Our starting design is an antibody Fv that sits against a bacterial DUF5069 domain-containing protein, mostly through its heavy-chain loops. Every structure and effect here is predicted, and none is measured.

Target: MATTYPKSPKEEIKGIMYFPRMLDKIRLHARGELHEDYHKNLGAARTADSACCNFLRVDYAELVERVKQSGSDEEILEWCFEKGRRPNEGDLMIWNGFVSKLGWRDFATPILREAKQKLGIKEPPPTKARPGKWKKRAE

Starting design: VH: QVQLVQSGAEVKKPGSSVKVSCKASGYNFSAIQISWVRQAPGQGLEWIGGINSMFDTTNYNAKFQGRVTITVDKSTTTAYMELSSLRSEDTAVYFCARHSTGSFDHYFDVWGQGTTVTVSS VL: DIQMTQSPSSLSASVGDRVTITCKASQSIIDFLAWYQQKPGKAPKFLIYAADTLESGVPDRFSGSGSGTDFTLTISSLQPEDFATYFCQQYYSISMTFGQGTKLEIK

Numbering runs sequentially along each chain, and binder residues are marked heavy or light. Heavy M54 and F55 in CDR-H2 lie against target P9 and K10, while heavy F104 in CDR-H3 nestles among target R46, T47, A48, A51 and F98. Salt bridges join heavy R98 to target D37, light E55 to target K40, and both heavy D105 and light D31 to target R46.

Problem: Heavy A31 in CDR-H1 only grazes target R21 and Y38. Is A31D predicted to weaken binding?

Solution: No, it greatly strengthens predicted binding, and this variant becomes the current lead. The aspartate forms a salt bridge with target R21 and a hydrogen bond with target Y38. A carboxylate probably satisfies two polar partners that a methyl group cannot.

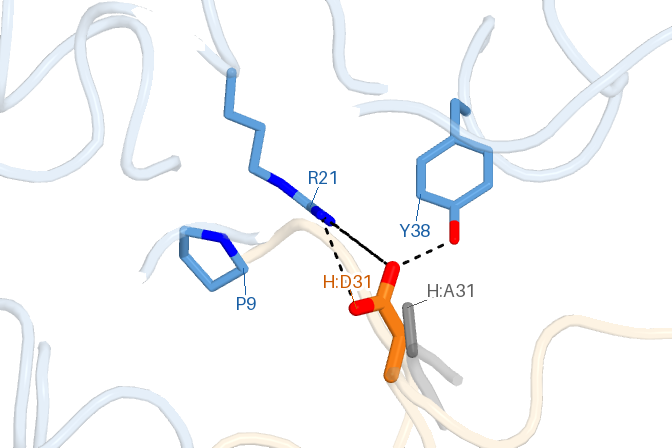
Heavy A31D beside target P9, R21 and Y38, with the old side chain gray, the new one orange and the target blue. In every panel, a dashed line is a polar contact in that particular model; the text goes by what most predictions agree on, which may be fewer bonds.

Problem: Heavy I32 in CDR-H1 has no lasting contact, and heavy G102 in CDR-H3 brushes target N41 and T47. Is I32F with G102D worth synthesizing for tighter binding?

Solution: Yes, likely so. Modelled binding improves, and both mutations join the current lead. The pose shifts, and the phenylalanine rests against target D37 and Y38. The aspartate forms salt bridges with target R21 and K25, a hydrogen bond to target Y18 and a backbone bond to target A48. Both added packing and charge pairing may help, but we cannot separate their shares.

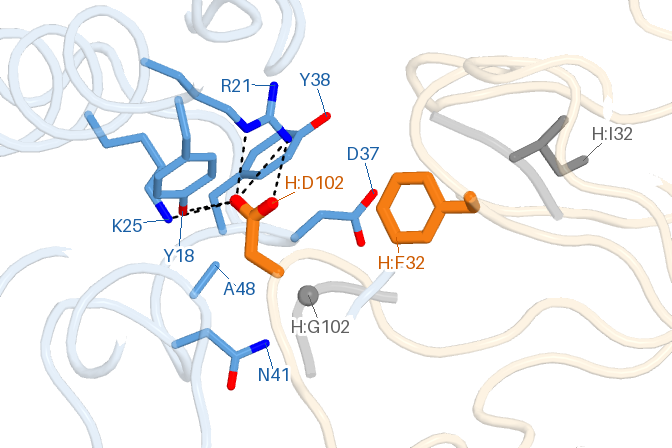
Heavy I32F and G102D among target Y18, R21, K25, D37, Y38 and A48.

Problem: Heavy T57 in CDR-H2 touches target F107. Heavy T101 in CDR-H3 lies against target Y38, its backbone hydrogen-bonded to target N41. Would T57F with T101I make the binder worse or better?

Solution: Better, by prediction, and both are carried forward. In a shifted pose, the phenylalanine meets target K101 and W104, and the isoleucine meets target L102. Burying more nonpolar surface plausibly outweighs the contacts given up, though neither mutation is tried alone.

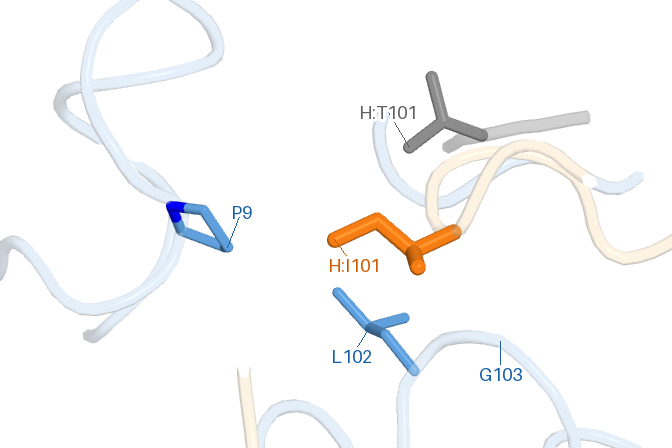
Heavy T101I near target P9, L102 and G103, with the old binder overlaid on the new pose.

Problem: Light A50 in CDR-L2 scarcely reaches target R46. Should we expect A50K to weaken binding?

Solution: No, predicted binding looks unaffected, and the current lead stands. The lysine lies against target R46, bringing two positive charges close together. Packing and repulsion may cancel.

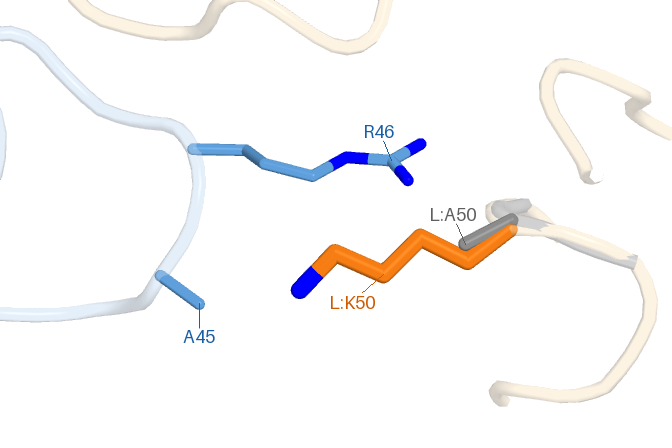
Light A50K near target A45 and R46, with the old binder overlaid on the new pose.

Problem: Heavy S103 in CDR-H3 skims target N41, R46 and D106. Is S103R worth making for a tighter grip?

Solution: Probably not. Computed binding looks unchanged, so the serine stays. The arginine hydrogen-bonds to target N41 and the target K40 backbone, and leans on target T47. The cost of ordering a long, flexible side chain may offset these gains.

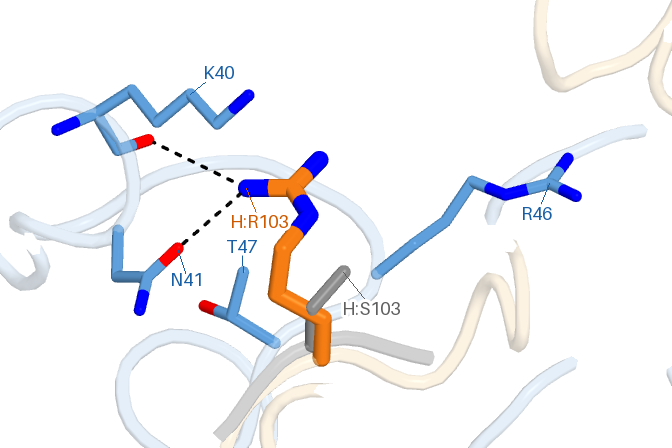
Heavy S103R with target K40, N41, R46 and T47.

Problem: Heavy H106 in CDR-H3 touches target G103 and W104 and hydrogen-bonds to target D106. Light Y92 in CDR-L3 rests on target F107. Would heavy H106F with light Y92L be worse or better?

Solution: Neither, the prediction says, and we keep the current lead. The phenylalanine settles against target R105, which the leucine only brushes. The contacts do not explain why losing the old interactions costs so little.

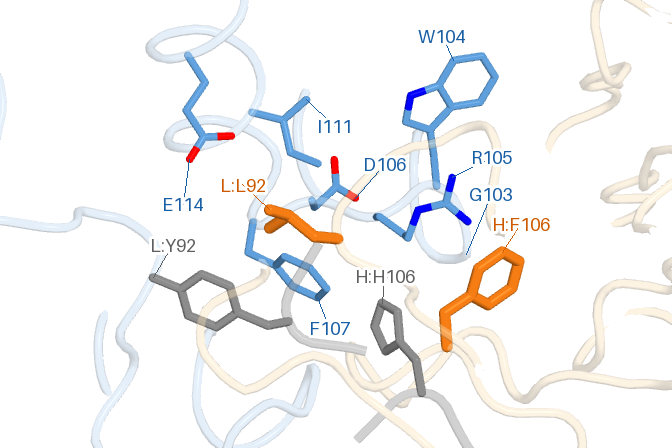
Heavy H106F and light Y92L around target G103, W104, R105, D106 and F107.

Problem: Heavy Y27 in CDR-H1 grazes target Y5, H35 and D37, while light I94 in CDR-L3 sits against target W104 and R105. Does heavy Y27S with light I94E weaken modelled binding?

Solution: Yes, it is predicted to, and both are dropped. The serine's backbone hydrogen-bonds to target Y5, and the glutamate keeps target W104 but loses target R105. The pose shifts, parting heavy F32 from target D37. A charge beside tryptophan, the missing tyrosine ring, or both could be responsible.

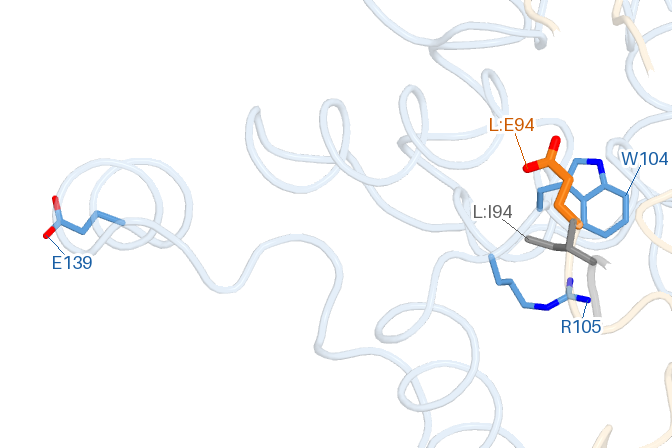
Light I94E with target W104, R105 and E139.

Problem: Neither light I30 in CDR-L1 nor light S93 in CDR-L3 holds a consistent contact. Is I30Y with S93A worth synthesizing to gain affinity?

Solution: Probably not. Predicted affinity is about the same, and neither is kept. The tyrosine reaches target R113, while the alanine finds no partner. One peripheral contact may simply add too little.

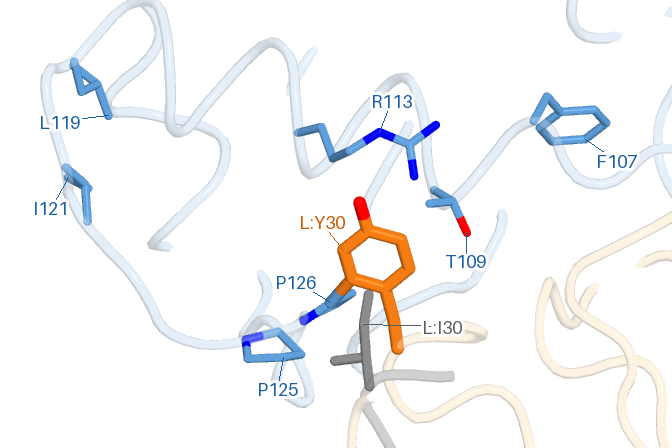
Light I30Y near target F107, T109 and R113.

Problem: Light F32 in CDR-L1 leans on target R46, and light Y92 on target F107. Hypothetically, would F32Y with Y92H hurt or help?

Solution: It is expected to do neither, so the current lead remains. Both new rings keep the old partners and also reach target R105, the tyrosine by packing and the histidine through its backbone. These similar rings probably do much the same job as before.

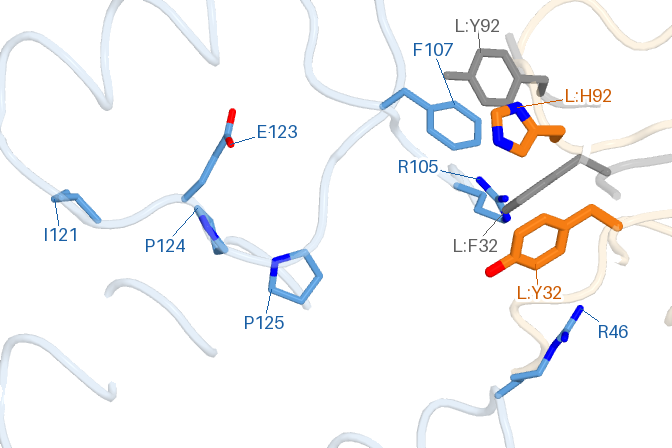
Light F32Y and Y92H with target R46, R105 and F107.

Problem: In CDR-H3, heavy R98 forms a salt bridge with target D37, and heavy S100 just reaches target N41. Does R98K with S100K weaken computed binding?

Solution: Yes, predicted binding falls sharply, and the variant is set aside. Heavy K98 still pairs with target D37, and heavy K100 lies against target N41. However, the pose shifts, and heavy F32, N52 and M54 each lose a contact. Lysine may imitate arginine's geometry poorly, or the bulk replacing serine may displace the loop.

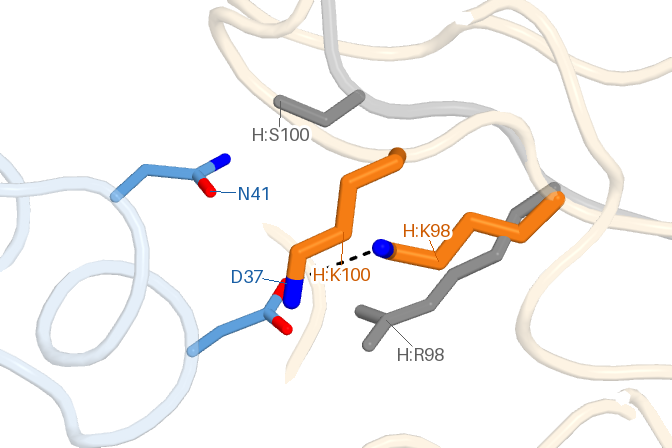
Heavy R98K and S100K near target D37 and N41, with the old binder overlaid on the new pose.

Problem: Heavy D31 pairs with target R21 and hydrogen-bonds to target Y38, while heavy D105 in CDR-H3 pairs with target R46. Is D31Q with D105S worth making for tighter binding?

Solution: No, it is predicted to bind far worse, so both aspartates stay. The pose shifts and both salt bridges vanish. The glutamine still hydrogen-bonds to target R21 and Y38, but the serine hardly reaches target R46. Neutral polar groups seem a poor substitute for charge at one or both positions.

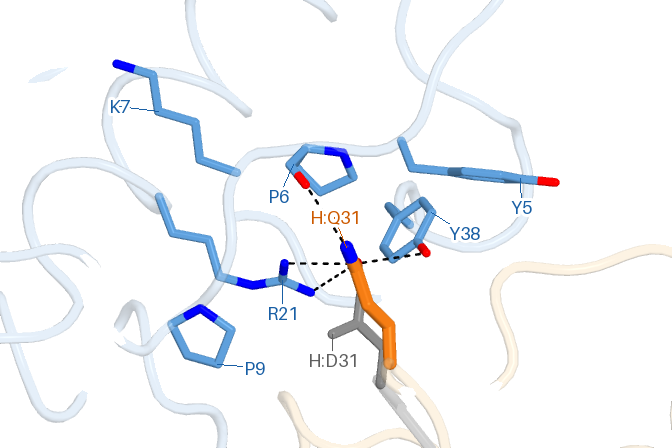
Heavy D31Q with target P6, R21 and Y38.

Problem: Light S93 has no regular partner on the target. Would S93G make binding worse or better?

Solution: Neither, as modelled, and the current lead is unchanged. The pose shifts and the glycine brushes target R105. Since alanine is also tolerated in an earlier variant, this side chain probably contributes little.

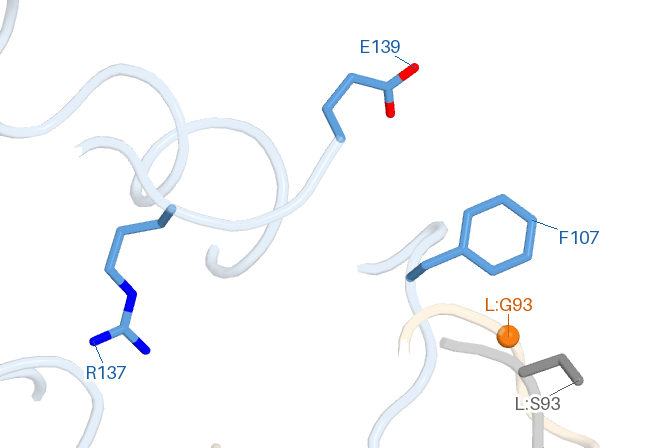
Light S93G near target F107, R137 and E139.

Problem: Light Y92 lies against target F107. Is Y92F expected to weaken binding?

Solution: No, predicted binding looks unaffected, and the tyrosine stays. The phenylalanine gives up target F107 and only grazes target R105, suggesting that the original contact is dispensable.

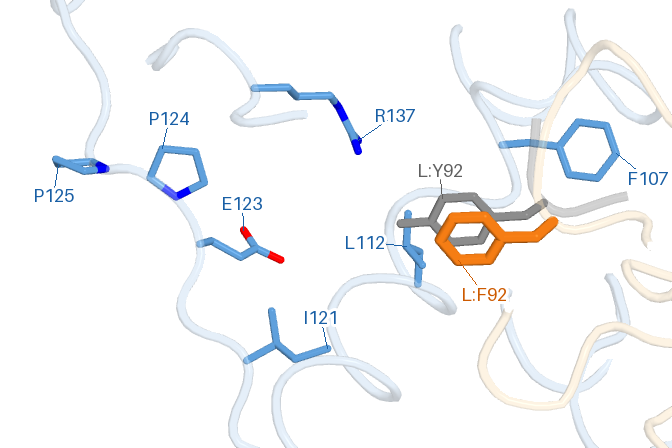
Light Y92F near target F107, L112 and I121.

Problem: Heavy Q33 in CDR-H1 touches target G103, and light F32 touches target R46. Is heavy Q33V with light F32E worth synthesizing for higher affinity?

Solution: Probably not. Computed affinity looks unchanged, and neither is adopted. In a shifted pose, the valine meets target G103 and W104, and the glutamate forms salt bridges with target R105 and R113. Lost light-chain packing against target R46 and W104 may balance these gains.

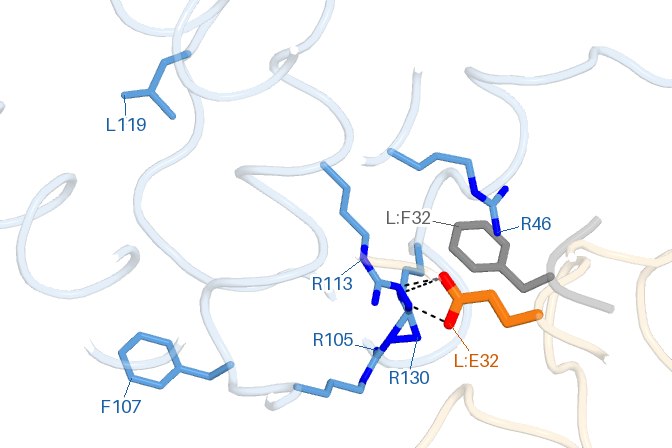
Light F32E with target R46, R105 and R113.

The best design overall carries heavy A31D, I32F, T57F, T101I and G102D. It is predicted to bind far better than the start, with a confidently modelled interface.

Final design: VH: QVQLVQSGAEVKKPGSSVKVSCKASGYNFSDFQISWVRQAPGQGLEWIGGINSMFDFTNYNAKFQGRVTITVDKSTTTAYMELSSLRSEDTAVYFCARHSIDSFDHYFDVWGQGTTVTVSS VL: DIQMTQSPSSLSASVGDRVTITCKASQSIIDFLAWYQQKPGKAPKFLIYAADTLESGVPDRFSGSGSGTDFTLTISSLQPEDFATYFCQQYYSISMTFGQGTKLEIK

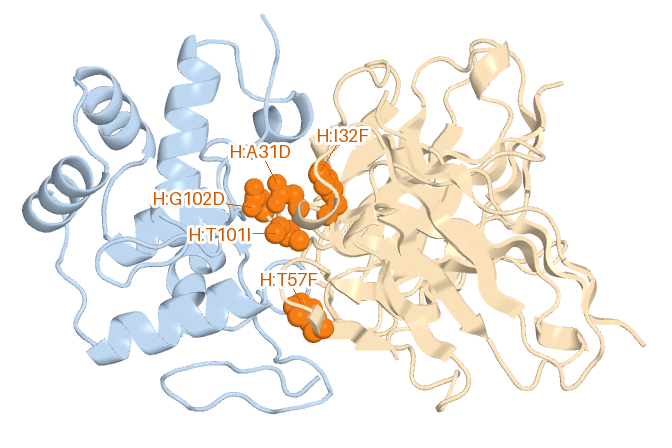
The whole final complex, with the target pale blue, the binder pale orange and the mutated side chains as orange spheres.

So what does this target want? The predictions favor acidic side chains facing target R21, K25 and R46. Heavy D31 is the clearest case, while support for heavy D102 and D105 comes from paired mutations. They also favor, again from pairs, aromatic or nonpolar residues at heavy F32, F57 and I101, against target D37, W104 and L102 respectively. Heavy M54, F55 and F104 supply broad packing, though no variant tests them.

The predictions argue against neutralizing heavy D31 and D105 together, placing lysines at both heavy R98 and S100, or combining heavy Y27S with light I94E. Light Y92 and S93 tolerate change, and extra contacts toward target R105 and R113 bring no expected gain.